The target is exosome complex component RRP46 from Polyphaga.

Target sequence: MSKLKSSCKLGILSRPDGSVLFSQDETTVVAGVYGPVESKANKALVEKACVEAHFRPKSGLPGVKDRLNESIIRNVCEAAIATAMYPRTSVVVVIQEMQNNGQLISCALNAACLALLDSGIDMKCMFAAVTCFIHKDESLVFTPPINEDQVKAMFMFVFDSVEKSIIASHTDGSFSVEQYKDALSLCKEECANMFDFFKKSLTIK

Starting nanobody, numbered sequentially along the chain: QVQLVESGGGLVQAEGSLRLSCLVSGDDFDVFAVGWYRQAPGKQREFVARIKRNGKAYYADSVRGRFTISKDNSKKTLYLQMGSLQPEDTAVYYCRLIEAGGYWGQGTQVTVSS

Predicted complex (target, then binder):
Amino acid sequence: MSKLKSSCKLGILSRPDGSVLFSQDETTVVAGVYGPVESKANKALVEKACVEAHFRPKSGLPGVKDRLNESIIRNVCEAAIATAMYPRTSVVVVIQEMQNNGQLISCALNAACLALLDSGIDMKCMFAAVTCFIHKDESLVFTPPINEDQVKAMFMFVFDSVEKSIIASHTDGSFSVEQYKDALSLCKEECANMFDFFKKSLTIK
Amino acid sequence: QVQLVESGGGLVQAEGSLRLSCLVSGDDFDVFAVGWYRQAPGKQREFVARIKRNGKAYYADSVRGRFTISKDNSKKTLYLQMGSLQPEDTAVYYCRLIEAGGYWGQGTQVTVSS
């Protein structure tokens, strides 16, 4: 049984080639995917697609954390897109933060995957991102704590759909090796529910 | 469980035309994007065209204006109408149900003579 409540609306934007309004618990983002389109001369790669990502915060200009999120999104998308099949093109992934109630980066990554799938671009694999927390009381849960000082550790994993292997991870805080193993196992179980959600979202429409 | 069978390839003169067909078995034809890829000798397989569930078509720049992708949902068949063919279009053409980690057919050879 999935511990995360997810909802999405695919194809919600007219200009991108794929788009989604995606919510996970109370975190919400809009994702749009453009391309493959002809690359600008200074960005063209002869043998593959150039993957770009842009992460836009709810308000203001992007800060350091937003640029980190952008880099993570770009790297994961580049690993998952079948880029070698699209020489001299660009694929641009744009994520707009709408509401952040914790788990923003995993919400953004899942939205990016859904928008890529909606665009019909060929992918080597789907990917799903799951975040979990260790609270001060040592409990391991998906729910971000109401109070940030109640967080002992945070784990974010990105899994591929084919081998269920880790594409990317980010951890923060203090934790034991056993806690890490438990977090990984928990997130791996939940990513299967996320992949099922992706397939269901695509087939219902 | 998904099978893809390409047909319609052959030898054609430059500036000529061909129509490729792909019969897709299974229930996912209407759900995912479907497309054509090609692989010339000594090169990696590359995207040619795709058509999304909503009917919108996309083309590689090298074929835009010369090729037309279409599908017939009742026949579960994907088509590629190729016009103004040039020798550089010579390749094995594959159809594909565009689902991550999806399936390939065995392909159909297109050879364009000068």

All structures and binding changes described here come from a computer model's assessment of each variant, and none has been measured.

## Candidate 1: position 96

The variant with R to Y at position 96, in CDR3, is predicted to bind far less tightly than the starting design, which remains the template. The binder's R96 lies against target D122 and forms a salt bridge with it. With tyrosine, the model cannot place the binder reliably. Losing the positive charge and adding a bulky ring are both plausible causes.

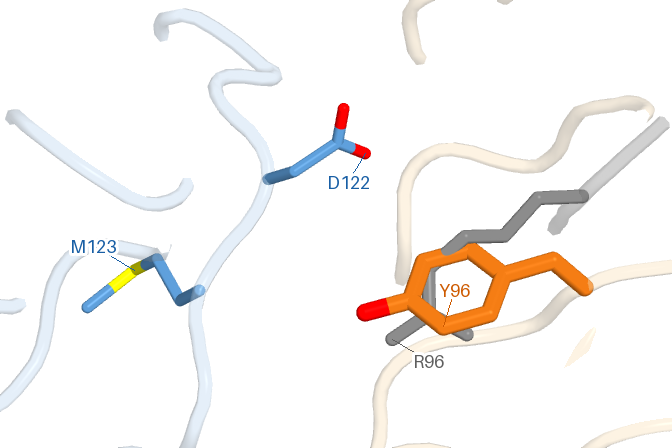
R to Y at position 96 beside target D122 and M123, with the old side chain gray, the new one orange and target residues blue. The close-ups each come from a single predicted structure, whose polar contacts are dashed; a bond that most other predictions lack is treated as absent in the text.

## Candidate 2: position 100

A to P at position 100, in CDR3, is a predicted gain for binding, and this candidate becomes the template. Alanine touches target M123, C125 and M126; proline keeps these neighbors and also reaches L117. Binder F32 gains contact with target L202, while binder G101 loses its backbone hydrogen bond to target M123. The compact ring probably fills this hydrophobic patch better, and may also stiffen the loop.

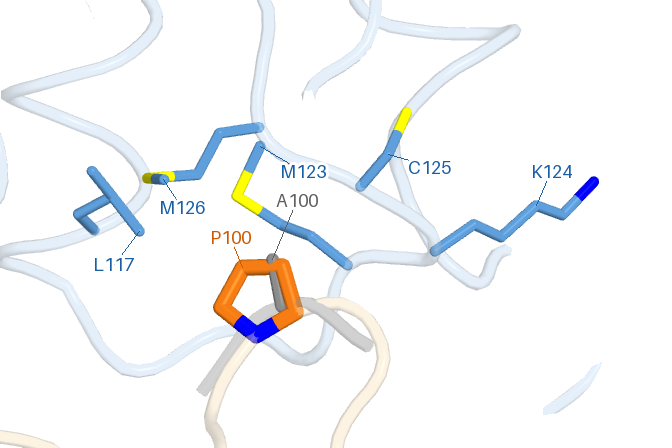
A to P at position 100, with target L117, M123, C125 and M126.

## Candidate 3: position 96

With R to K at position 96, the modelled grip on the target is about as tight as before, and the template keeps arginine. Lysine preserves both the packing and the salt bridge with target D122, and binder R50 adds a hydrogen bond to the backbone of target G120. Either long, positively charged side chain appears to suit the aspartate.

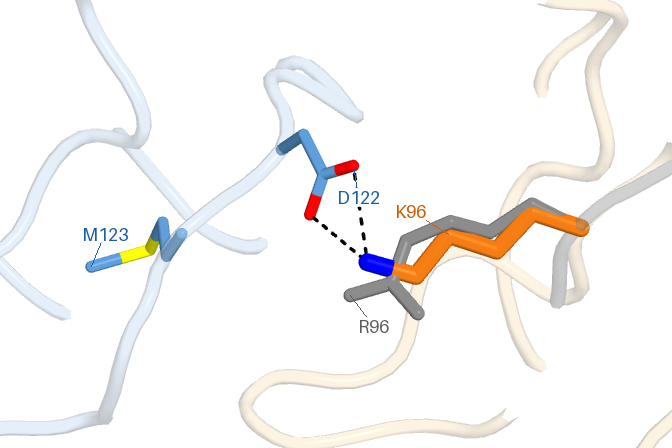
R to K at position 96, with target D122 and M123.

## Candidate 4: position 50

The model suggests that R to P at position 50, in CDR2, leaves affinity far lower, so the template stands. Arginine donates a hydrogen bond to the backbone of target S119 and rests on G120. Proline only grazes G120, and binder K52 loses its bond to the backbone of target D118. Proline has no donor to offer and may also distort the binder's strand.

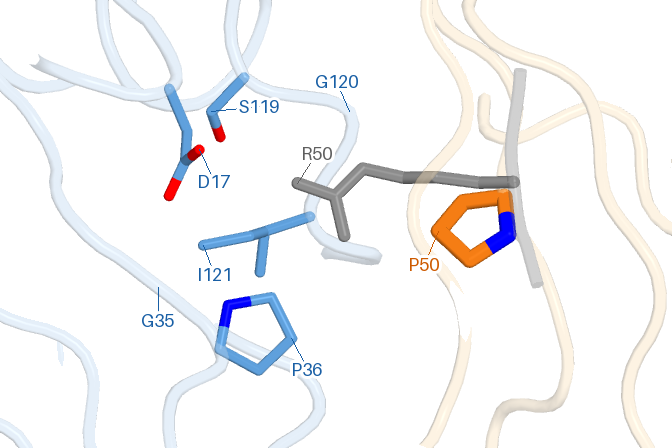
R to P at position 50, with target D17, S119 and G120.

## Candidate 5: positions 50 and 100

Combining R to T at position 50 with P to I at position 100 gives much weaker predicted binding, and neither substitution is kept. Threonine loses the backbone bond to target S119 and scarcely reaches G120. Isoleucine retains target C125 and M126 but trades L117 and M123 for S161 and V162, suggesting a shift across the hydrophobic patch. This candidate alone cannot apportion the loss.

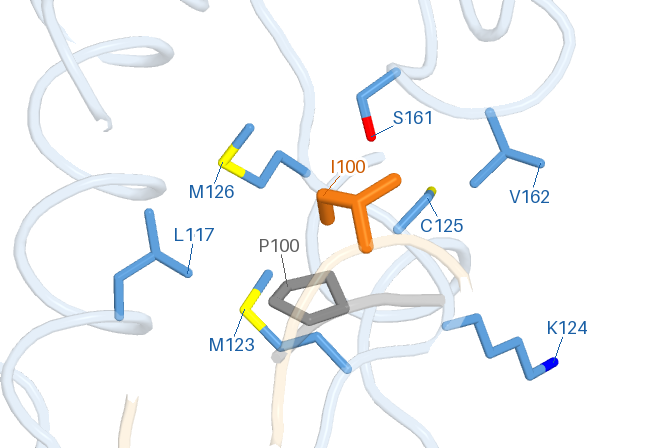
P to I at position 100, with target L117, M123, C125, M126, S161 and V162.

## Candidate 6: position 101

G to Y at position 101, in CDR3, is a large computed loss for binding, and glycine stays. In the template, binder G101 makes a backbone-to-backbone hydrogen bond with target K124. The tyrosine variant yields no dependable binding arrangement. Such a close approach of main chains may need glycine's small size or its unusual conformational freedom.

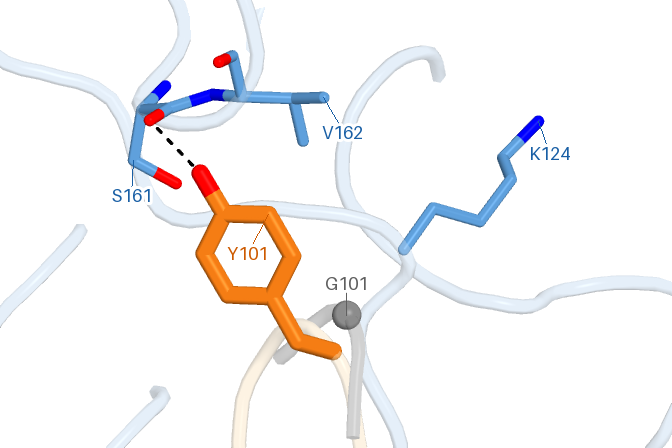
G to Y at position 101, with target K124, S161 and V162.

## Candidate 7: position 50

With R to T at position 50 alone, the predicted grip is looser than the template's, and the substitution is dropped. Threonine again misses the backbone of target S119 and only brushes G120. Its hydroxyl can donate a hydrogen bond but probably lies too far away. The loss is smaller than in candidate 5, which suggests that isoleucine at binder position 100 adds a cost of its own there.

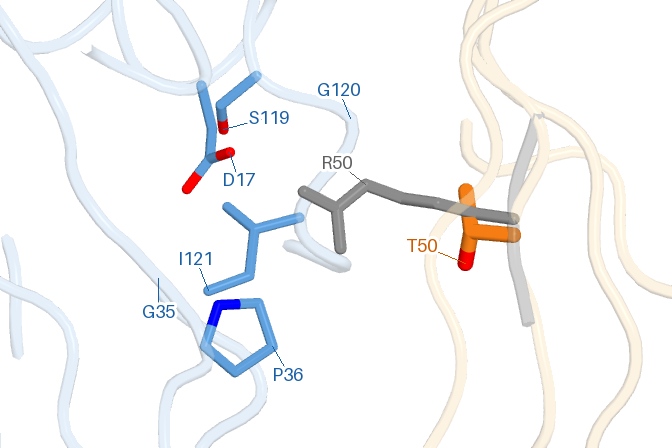
R to T at position 50, with target D17, S119 and G120.

## Candidate 8: position 50

According to the model, R to S at position 50 lowers affinity, so arginine is retained. Where arginine engages target S119 and G120, serine makes no persistent contact at all. As with threonine, polarity seems of little use without the length to span the gap.

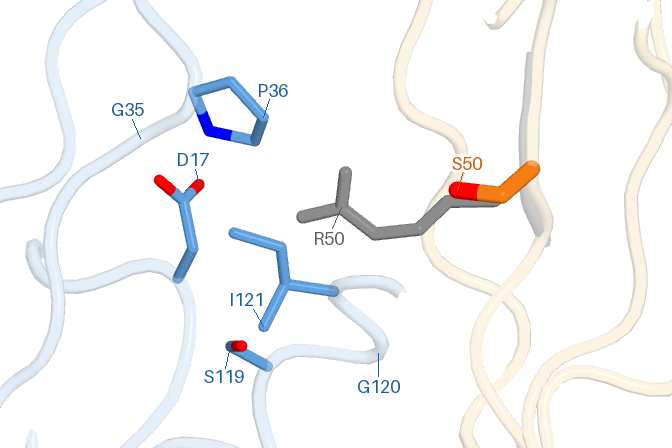
R to S at position 50, with target D17, S119 and G120.

## Candidate 9: position 96

The variant with R to H at position 96 is expected to bind far less tightly, and the template is unchanged. A hydrogen bond replaces the salt bridge to target D122. Binder F47 loses its backbone bond to target M85 and its packing on Y86, while binder R50 switches its backbone bond from target S119 to G120. Shorter than lysine and mostly uncharged at neutral pH, histidine is probably a poorer anchor.

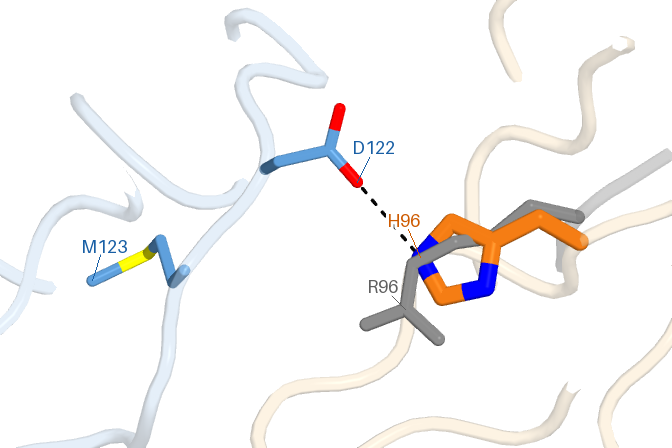
R to H at position 96, with target D122 and M123.

## Candidate 10: positions 52 and 58

K to R at position 52 with Y to F at position 58, both in CDR2, is a large predicted loss for binding, and the pair is discarded. Lysine bonds to the backbones of target D17 and D118; arginine keeps the first bond, exchanges the second for a salt bridge with D118, and still touches S119. Phenylalanine stays against target D17, like tyrosine, and adds P36. These modest changes do not explain the loss, and neither substitution can be singled out.

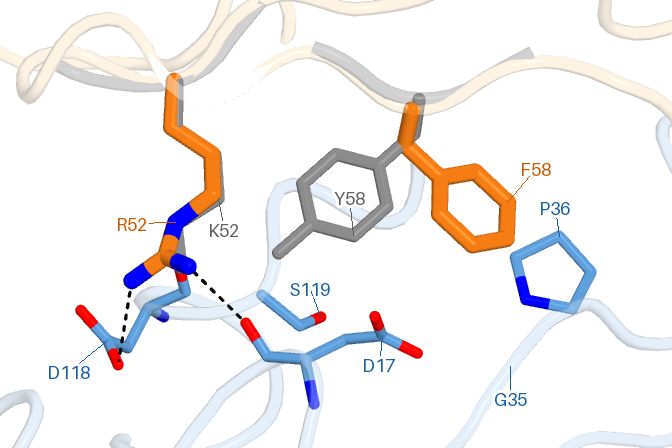
K to R at position 52 and Y to F at position 58, with target D17, P36, D118 and S119.

## Candidate 11: position 98

After I to V at position 98, in CDR3, the computed grip is much looser, so isoleucine stays. Both side chains lie against target D122. Valine is smaller by one methylene group and may fit less snugly, but the contacts do not account for so large an effect.

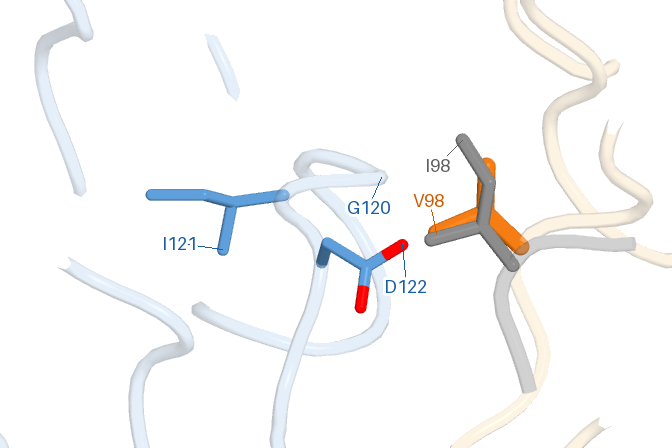
I to V at position 98, with target G120, I121 and D122.

## Candidate 12: position 100

The model suggests that P to Y at position 100 leaves affinity far below that of the template, which keeps proline. Proline nestles among target L117, M123, C125 and M126, whereas tyrosine finds no stable partner. The patch accommodates alanine and proline but seems too confined for a large aromatic ring.

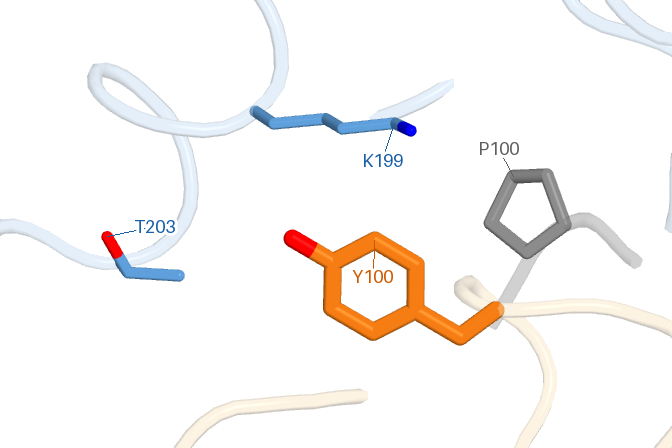
P to Y at position 100, with the old binder laid onto the new pose and target K199 and T203 shown.

## Candidate 13: position 50

The variant with R to H at position 50 is predicted to bind about as tightly as the template, which is left as it is. Histidine still rests on target G120 and bonds to that residue's backbone in place of S119's. Unlike proline, threonine and serine, it reaches the target's main chain. The requirement here therefore seems to be a donor with enough reach, with a full positive charge optional.

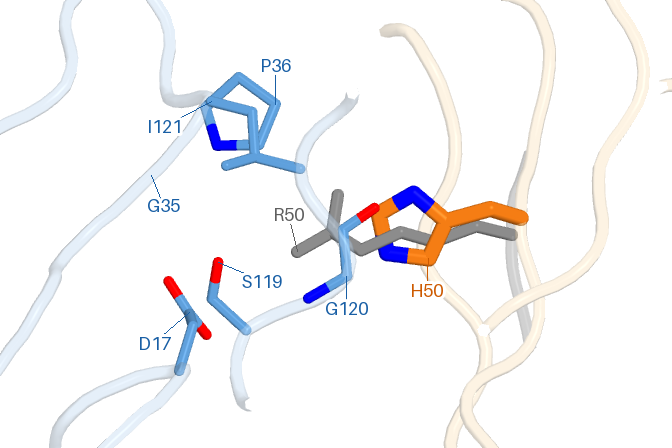
R to H at position 50, with target D17, S119 and G120.

## Candidate 14: positions 31 and 58

V to Q at position 31, in CDR1, together with Y to R at position 58 is a modelled gain for binding, and both enter the template. Valine packs against target L202 and T203, whereas glutamine only skims these and I204; binder F32 also leaves target L202. Tyrosine merely rests on target D17, but arginine forms a salt bridge with it and touches P36.

Nearby, binder R50 gains its own salt bridge to target D17, binder F47 meets target P36, and binder K56 bonds to the backbone of target P16. Better charge pairing around D17 is a plausible explanation, although neither substitution is tested alone.

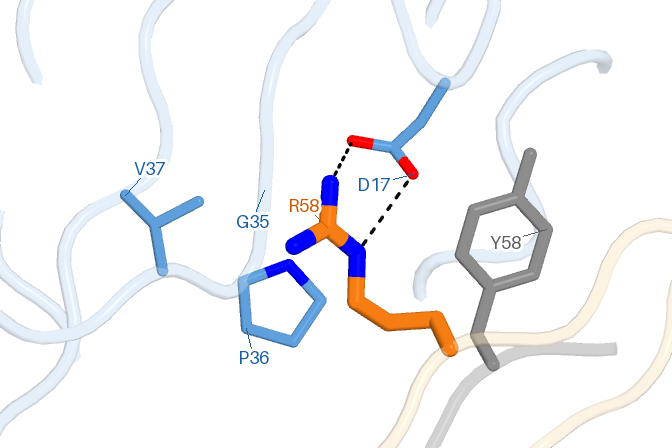
Y to R at position 58, with target D17, G35, P36 and V37.

## Candidate 15: position 98

With I to L at position 98, the expected grip is looser than the new template's, and isoleucine is retained. Leucine still lies against target D122, and the binder even gains packing between its R96 and target D122 and between its P100 and target M123. These contacts do not explain the decline. Since valine also fares poorly, both the size and the branching of isoleucine may matter.

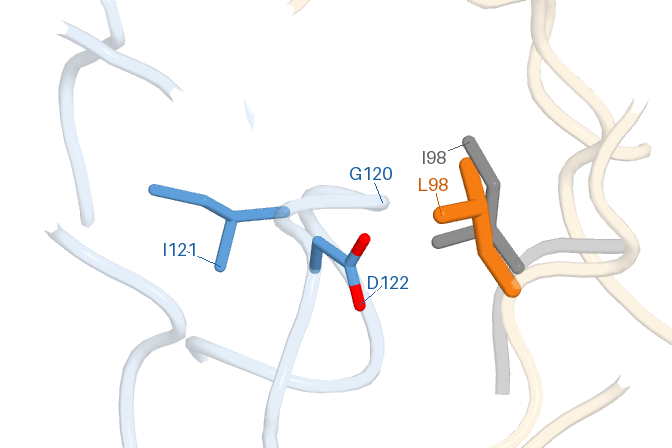
I to L at position 98, with target G120, I121 and D122.

## Candidate 16: positions 50 and 52

In the model, R to D at position 50 with K to Y at position 52 leaves affinity far lower, and the template stands. Binder R50 and K52 form salt bridges with target D17 and D118, respectively, and bond to the nearby backbone. In the variant, the binder docks differently: aspartate has no lasting contact, and tyrosine lies against target L140 and L186, bonding to the backbone of L140. Replacing two positive charges with a negative and a neutral side chain probably suits this acidic surface badly, though their separate effects are unknown.

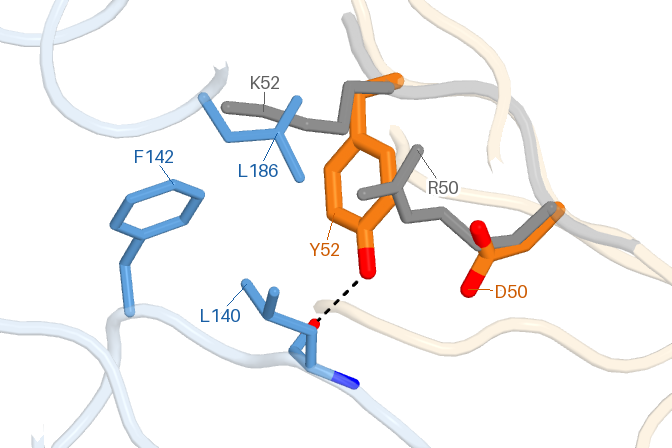
R to D at position 50 and K to Y at position 52, with the old binder laid onto the new pose and target L140, F142 and L186 shown.

## Candidate 17: position 96

The variant with R to Q at position 96 is computed to bind far less tightly and is not carried forward. Glutamine offers target D122 a hydrogen bond instead of a salt bridge, and binder Y37 loses both its bond and its packing with that aspartate. Binder R58 gains contacts with target G35 and P36, apparently without compensating. As with histidine, a neutral donor seems insufficient.

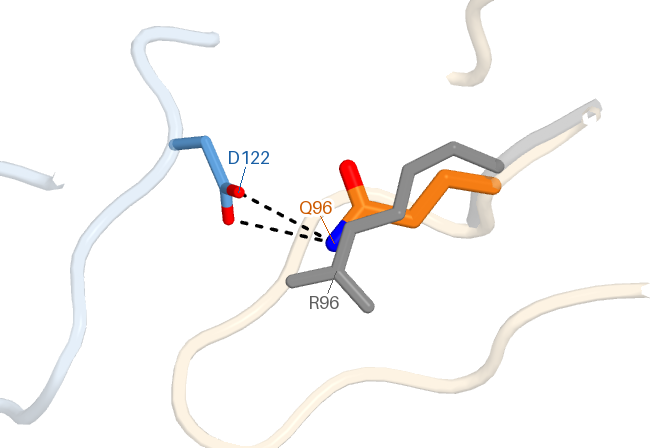
R to Q at position 96, with target D122.

## Candidate 18: position 96

R to N at position 96 is a large predicted loss for binding, so the template keeps arginine. Asparagine, short and uncharged, hardly reaches target D122. Binder R58 gains a bond to the backbone of target P36, but binder E46, K56 and D61 lose contacts with target P87, P16 and E38, respectively. Only lysine stands in for arginine here, which points to the salt bridge as the requirement.

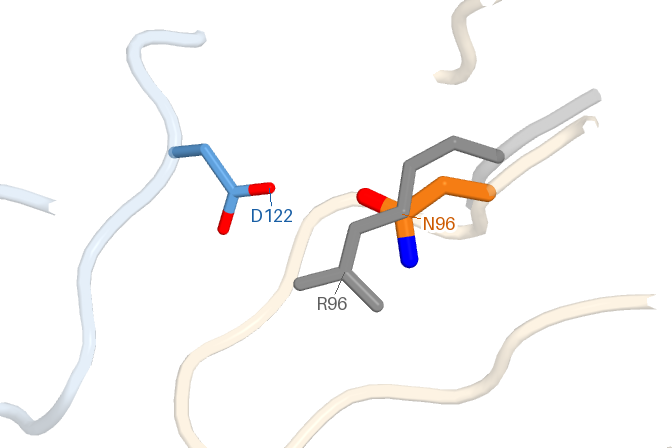
R to N at position 96, with target D122.

## What the target favors

The best design is candidate 14, which carries V to Q at position 31, Y to R at position 58 and A to P at position 100. Its interface is modelled with confidence, and its predicted binding is far stronger than that of the starting nanobody.

Final sequence: QVQLVESGGGLVQAEGSLRLSCLVSGDDFDQFAVGWYRQAPGKQREFVARIKRNGKARYADSVRGRFTISKDNSKKTLYLQMGSLQPEDTAVYYCRLIEPGGYWGQGTQVTVSS

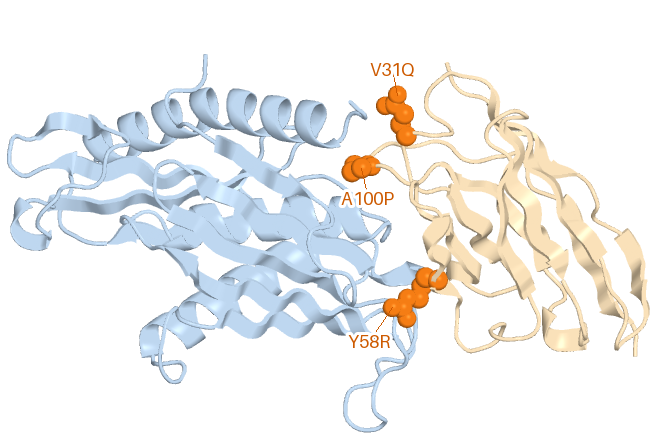
The final complex, with the target pale blue, the binder pale orange and the side chains that differ from the start as orange spheres.

The predictions favor positive charge facing the target's aspartates. Target D122 calls for arginine or lysine at binder position 96, accompanied by I98. Target D17 and D118 pair with binder R50, R58 and K52. Position 50 needs a hydrogen-bond donor that reaches the backbone of target S119 or G120, as arginine and histidine do.

The hydrophobic patch at target L117, C125 and M126 favors a compact proline at binder position 100, followed by G101. Binder framework residues Y37, F47 and W104 cover the surface around target M85 and Y86, although no candidate tests them.

The model disfavors neutral residues at binder position 96, short side chains or proline at 50, tyrosine at 100 or 101, and removal of the positive charges at 50 and 52 together. Even conservative changes at 98 weaken predicted binding, so chemical similarity alone does not make a substitution safe.